Side-chain substitutions in a minibinder against an NlpC/P60 protein

A phenylalanine on a strand was the lone aromatic residue of a largely nonpolar site on the target, an NlpC/P60 domain-containing protein from Mycobacteriales. All structures and outcomes here were predicted by a model, and none was tested by experiment.

Target sequence: MLRPRLRTAGLTCAVCIALTVPLTTQTPTARADTGSSGSSGSVEIFLPVPTPAGLGALSAAMTQIGRPYKWGGTGPWSWDCSGLVQWAFSTVGISLPRVSQQQAKVGHAIPLSALAPGDIIVFYRDASHVGIYAGLGMVFNAYGPNGVPIGFTPLSHWSDIKTIRRFG

Starting binder sequence: MELIRKHFLKSVKRIMELYREERKKKKGEGGDEAEWIDKNFKIIMKIMALIMRIIELLEEAERLQ

Here is the predicted structure of the unmutated complex.
């Protein structure tokens, strides 16, 4: 990138913009959304590839491992599920709503087959829990009741995923 | 990518500290709790290794642009 590797202005003004992941490595930018016939729109294809923003948020959230869950917690000493997620994404410049029900409505909706580390997963029909997918079948989350240490929970703990959202 | 690596390395440090603290508390205990702590830590180490590989791939991709 830079030397201190310069993120050359020739590529993009800001390397930390979503362009930093050449998801289809062999085709820069996946610019070849060669059209299906007659279609003016492109088909959105979701790959199980983390975004820099999601990965950064996941990494930030993991710095909070071991801190206690607290209903309504907004940090820095204790967190609830959506408060942790909101804070984590704020560290990478993304403002999320405070409550999990609203977090379920932002970002790109991702099918389960394309789940990647850094995606948020909203659980339950009423969208009352949210965590950040960490990979390998694990979710990083603040999951009650009060006092339970923030950490990893197997995704298999839940049977009712409401939505998966990706940012960045 | 520098911010992401910074967060990740900080998380690794915190996780290692937590593991050492938990193991220390159970040092004189029977094997079941110590074994559970070690089993969970192995999974967490695999997750951290996965994330590190992804960071390295993204950094390499950034260099090729």
């Amino acid at each position: 990138m830079l030397r201190p590797r310069l993120r050359t202005a020739g590529l993009t003004c800001a390397v930390c913009i979503a362009l930093t992941v050449p998801l289809t490595t062999q085709t820069p930018t996946a610019r070849a959304d060669t059209g299906s016939s007659g279609s003016s729109g492109s088909v959105e294809i979701f790959l199980p590839v983390p975004t820099p923003a999601g990965l950064g948020a996941l990494s930030a959230a993991m710095t909070q491992i071991g801190r206690p869950y607290k209903w309504g917690g907004t940090g820095p000493w204790s967190w609830d599920c959506s408060g942790l997620v909101q804070w984590a994404f704020s560290t990478v410049g993304i403002s999320l709503p405070r409550v999990s029900q609203q977090q379920a409505k932002v970002g790109h909706a991702i099918p389960l087959s394309a789940l990647a580390p850094g995606d948020i997963i909203v659980f339950y029909r009423d969208a009352s829990h949210v965590g950040i997918y960490a990979g390998l079948g694990m979710v990083f989350n603040a999951y009650g009741p009060n006092g339970v240490p923030i950490g990893f929970t197997p995704l298999s703990h839940w049977s009712d995923i409401k939505t998966i959202r990706r940012f960045g | 990518m520098e911010l992401i690596r910074k967060h990740f390395l900080k998380s690794v440090k915190r996780i290692m500290e937590l593991y050492r603290e938990e193991r220390k508390k159970k040092k004189g205990e029977g094997g079941d709790e110590a074994e559970w702590i070690d089993k969970n830590f192995k999974i967490i180490m695999k997750i951290m290794a996965l994330i590190m590989r992804i960071i390295e791939l993204l950094e390499e991709a950034e260099r090729l642009q």

The binder had 65 residues in two helices. Its first helix lay along the target from P52 to I65, while its second reached from target P50 and L55 to M138 and F152. A script chose the substitutions, and each design was built on the running best and compared with it, beginning with the starting binder.

1. The binder was changed by R to Y at position 63 and Q to Y at position 65, where neither old residue had lasting contact with the target. What followed for predicted binding was impairment. The tyrosines found no steady partner either, so the contacts did not explain the loss.

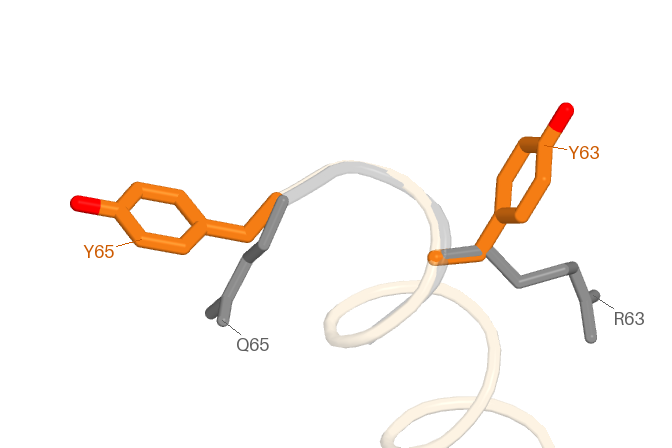
R to Y at position 63 and Q to Y at position 65, with old side chains gray, new ones orange and no target residue (blue in close-ups) near enough to draw. Here and below, any dashes link polar atoms that lie close in one sampled model; some don't hold up in repeat predictions, and the text doesn't count them.

2. This design carried I to L at position 4 and L to A at position 50. Binder I4 had rested on target P52, L55 and G56, and binder L50 on target L136. The design was predicted to attach less firmly. The leucine kept only target L55, the alanine had no steady contact, and binder I47 and I51 lost some packing, although I47 gained target G135. Thinner nonpolar coverage was a likely cause.

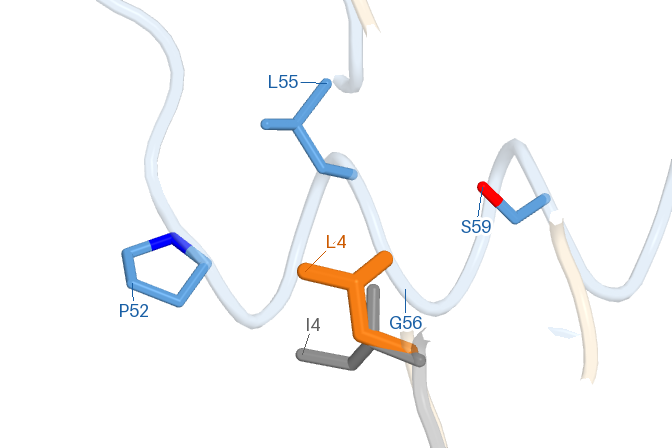
I to L at position 4, with target P52, L55, G56 and S59.

3. A to H at position 61 and E to V at position 62 replaced residues that made no regular contact with the target. The computed verdict was strongly destabilizing for binding. The binder could no longer be placed reliably. Both new residues suit a helix less well, but the contacts offered no explanation.

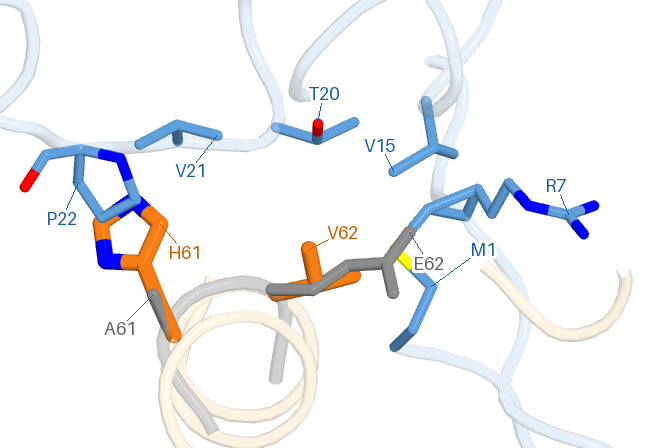
A to H at position 61 and E to V at position 62, with target M1, R7, V15, T20, V21 and P22.

4. I to Q at position 43 came with I to S at position 47. Both isoleucines had touched target M138, and binder I47 also met target A134, L136 and F152. Per the model, the pair probably impaired recognition of the target. No dependable pose emerged, plausibly because polar side chains were a poor match for this greasy patch.

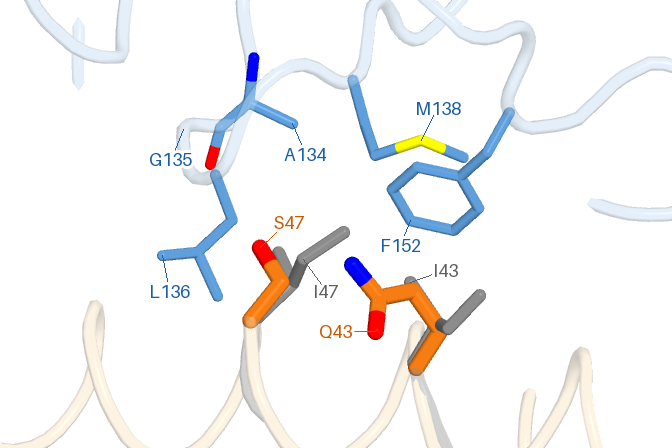
I to Q at position 43 and I to S at position 47, with target A134, G135, L136, M138 and F152.

5. The binder was changed by M to I at position 1, where the methionine had only grazed target P52. A large impairment of predicted binding followed. The binder's placement became uncertain, an effect that so slight a contact did not explain.

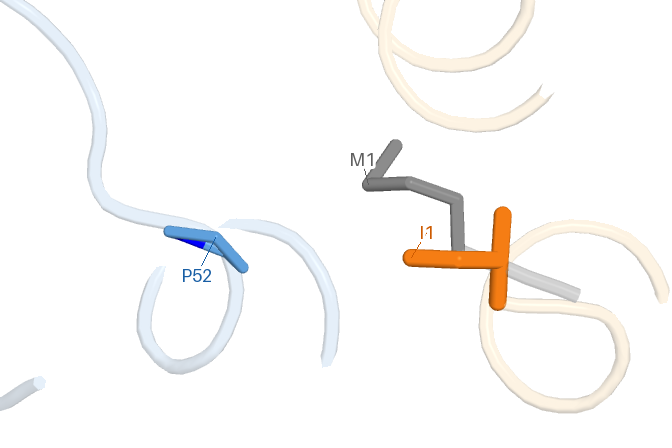
M to I at position 1, with target P52.

6. This design carried S to T at position 11 and I to T at position 51. Binder S11 had sat against target M62 and T63, and binder I51 against target L55, L58 and M62. It was expected to attach less firmly, and its pose was unresolved. A hydroxyl among nonpolar residues may have been costly at position 51, though added bulk at position 11 could also have mattered.

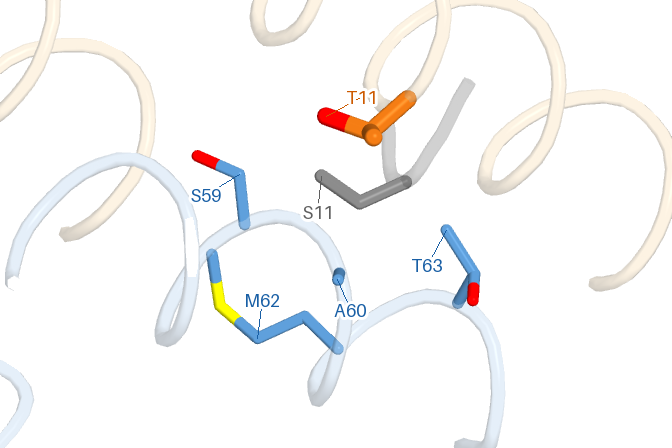
S to T at position 11, with target S59, A60, M62 and T63.

7. K to R at position 10 replaced a lysine that leaned on target T63. The computed verdict was roughly neutral for binding, and the substitution was not kept. The arginine only brushed T63, suggesting that this contact contributed little and that either long, positive side chain would serve.

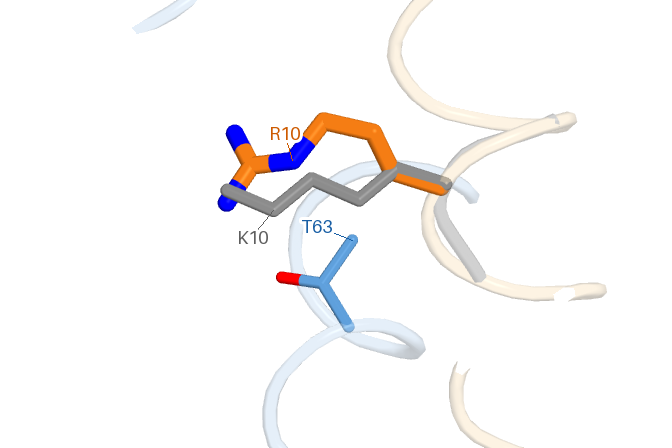
K to R at position 10, with target T63.

8. L to Q at position 18 altered a residue that had packed against target I65. Per the model, it probably impaired recognition severely. The design had no trustworthy pose. Glutamine is similar in size but ends in a polar amide, so the loss suggested that target I65 needed a nonpolar neighbor.

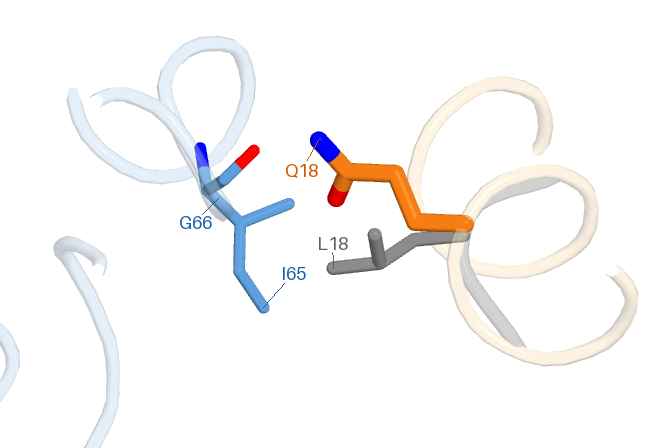
L to Q at position 18, with target I65 and G66.

9. The binder was changed by I to F at position 55 and Q to T at position 65. Binder I55 had touched target L55, while binder Q65 had no steady partner. Predicted binding suffered greatly, and the model could not settle on a pose. The ring may have been too bulky, although its effect was not isolated.

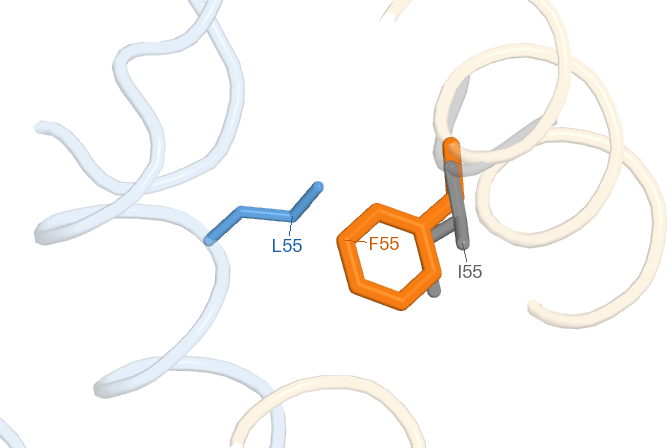
I to F at position 55, with target L55.

10. This design carried E to D at position 2, which had no regular target contact, and I to V at position 55, which had met target L55. It was predicted to hold less firmly. Neither new residue engaged the target steadily. Binder M48 replaced F8 against target M62, and binder I43 left target M138. Valine may have been too short, or aspartate may have weakened the first helix.

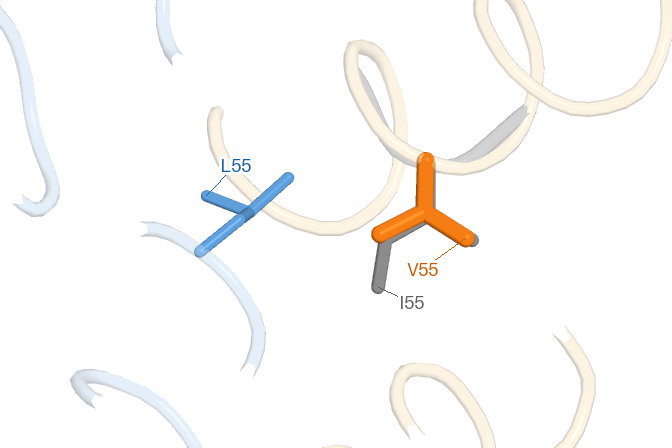
I to V at position 55, with target L55.

11. With the starting binder still the running best, I to A at position 44 shortened a side chain lying against target F152. The computed verdict was strongly stabilizing for binding, and this design became the running best. The alanine still touched F152, but the pose shifted. Binder H7 traded packing on target S59 for packing and a backbone hydrogen bond at target G56. Binder S11 settled on target S59, and binder I4 left target L55 and G56. The smaller side chain probably let the helices seat better beside the aromatic ring.

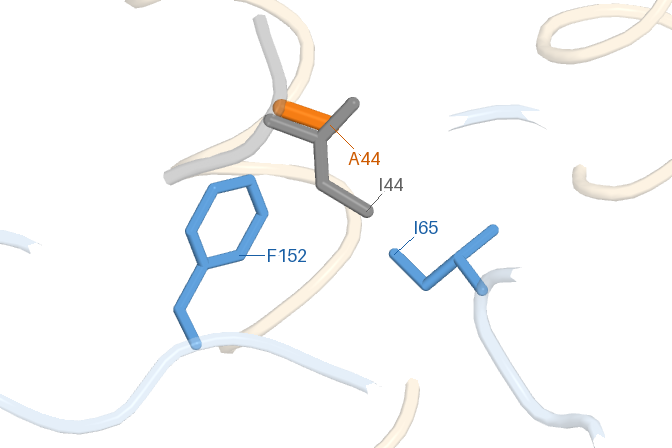
I to A at position 44, with target I65 and F152.

12. S to L at position 11 was paired with I to L at position 15. In the running best, binder S11 touched target S59, and binder I15 touched target M62 and T63. Per the model, recognition was probably much impaired. Binder L11 took over M62 and T63, binder L15 merely skimmed target I65, and binder H7 moved its packing from target G56 to S59 and A60. Bulk at position 11 may have pushed the first helix out of its seat.

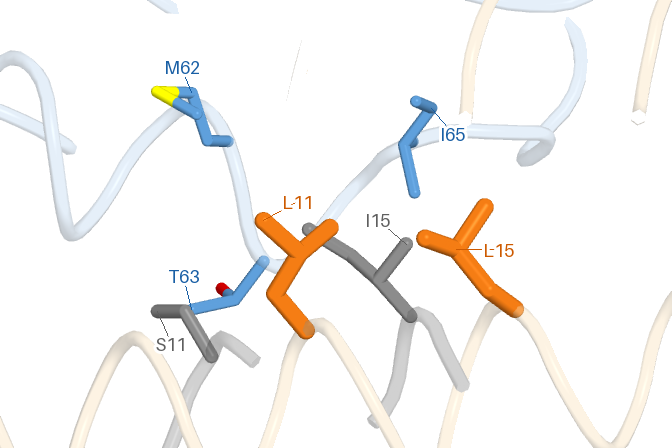
S to L at position 11 and I to L at position 15, with target M62, T63 and I65.

13. The binder was changed by M to I at position 1 and L to K at position 57. Binder M1 now rested on target P52, whereas binder L57 had no lasting contact. What followed was a steep fall in predicted binding. The isoleucine hardly reached P52 and the lysine found no partner, though binder W36 gained target I65. The same isoleucine had fared badly alone in design 5, making it the likelier cause.

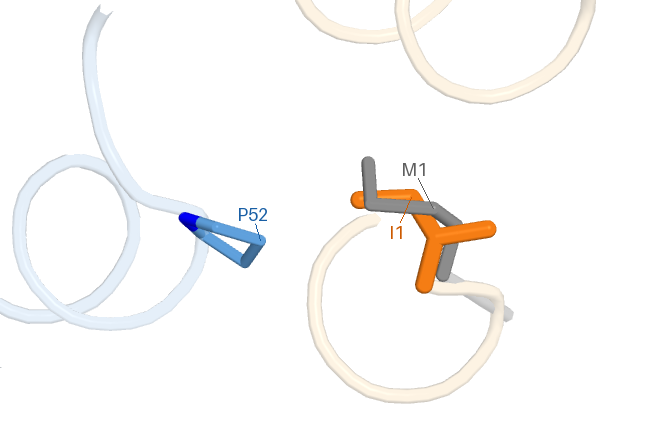
M to I at position 1, with target P52.

14. This design carried F to L at position 8 and F to W at position 41. Binder F8 had grazed target S59, and binder F41 had lain on target I65. It was expected to attach far less firmly. Yet the leucine met target L55, the tryptophan kept target I65, and binder I4 and I55 gained packing. The contacts did not explain the loss, and showed that added packing was no guarantee of a better prediction.

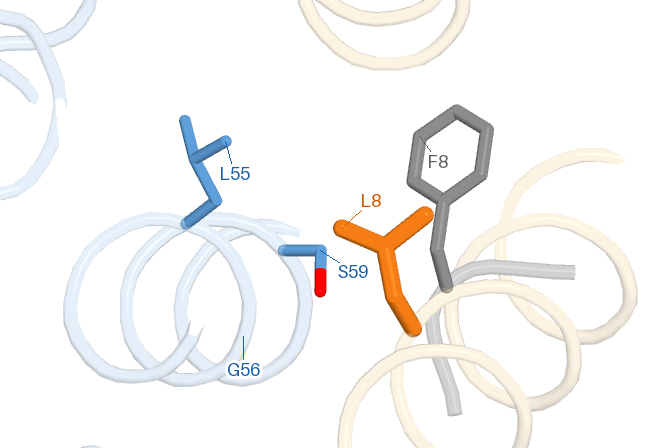
F to L at position 8, with target L55, G56 and S59.

15. F to W at position 8 accompanied L to V at position 18. The phenylalanine had brushed target S59, and the leucine had pressed on target T63. The computed verdict was about neutral for binding, so the running best stood. In a shifted pose, binder W8 grazed target S59 and binder V18 grazed target T63 and I65. New packing by binder H7, W36 and M48 may have offset the lighter touch at position 18.

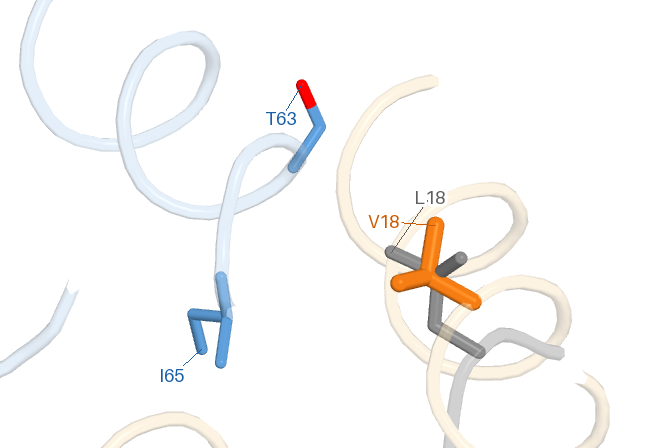
L to V at position 18, with target T63 and I65.

16. E to M at position 22 and L to Y at position 57 replaced residues without steady target contacts. Per the model, they probably enhanced recognition, and both joined A44 in the running best. Binder M22 lightly touched target I65 and G66, binder L18 gained packing on I65, and binder Y57 had no regular partner. Extending the nonpolar surface near target I65 was a plausible reason, but neither substitution was tried alone.

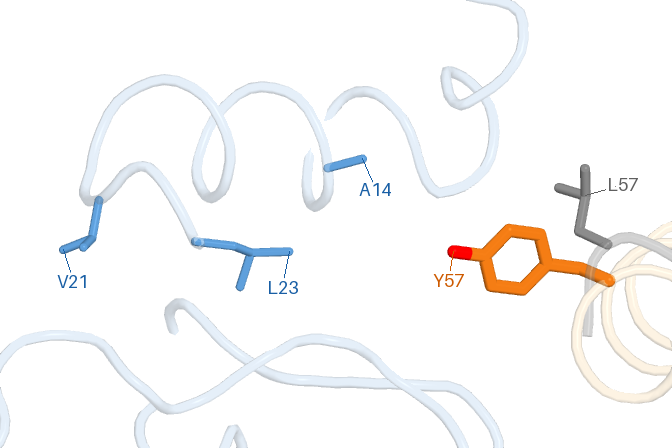
L to Y at position 57, with target A14, V21 and L23.

17. The binder was changed by H to M at position 7. The histidine had packed against target G56 and T91, with hydrogen bonds to T91 and the G56 backbone. Predicted binding showed little net effect, and the substitution was not kept. The methionine lay on target T91 and V92, while binder S11 gained a hydrogen bond to the backbone of target S59 and binder L50 met target L136. These gains may have repaid the lost bonds.

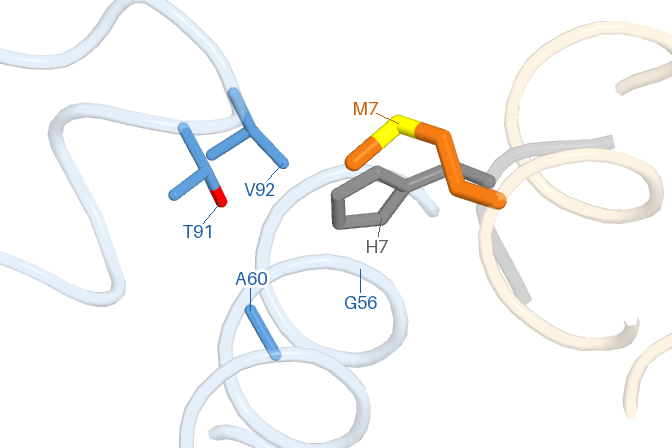
H to M at position 7, with target G56, A60, T91 and V92.

The overall best was design 16, which combined I to A at position 44, E to M at position 22 and L to Y at position 57. It was predicted to bind far better than the starting binder, with a confidently modelled interface.

Final binder sequence: MELIRKHFLKSVKRIMELYREMRKKKKGEGGDEAEWIDKNFKIAMKIMALIMRIIEYLEEAERLQ

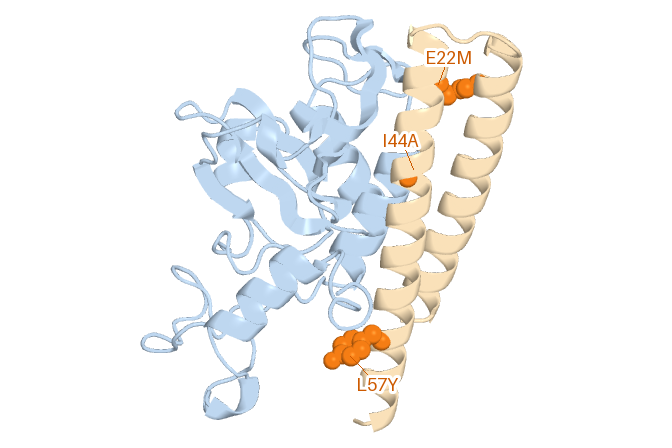
The final complex, with the target pale blue, the binder pale orange and the side chains that differ from the start as orange spheres.

The predictions favored a mostly nonpolar binder face with carefully matched side-chain sizes. Around target F152, they favored a small alanine at binder position 44, flanked by hydrophobic I43 and I47, with binder N40 hydrogen bonding to the target backbone. Target I65 was covered by aliphatic L18 and aromatic W36 and F41 of the binder, and target L55 by binder I51 and I54. On the first helix, binder I15 covered target M62 and T63, a small serine suited position 11, and position 7 accepted either hydrogen-bonding histidine or nonpolar methionine. At binder position 1, beside target P52, methionine was preferred to isoleucine.

The predictions disfavored polar glutamine at binder position 18. On the weaker evidence of paired substitutions, they also argued against polar residues at positions 43, 47 and 51, extra bulk at position 11, and a larger or smaller side chain at position 55. Even positions without steady target contact, such as those near the binder's C terminus, were not free to change.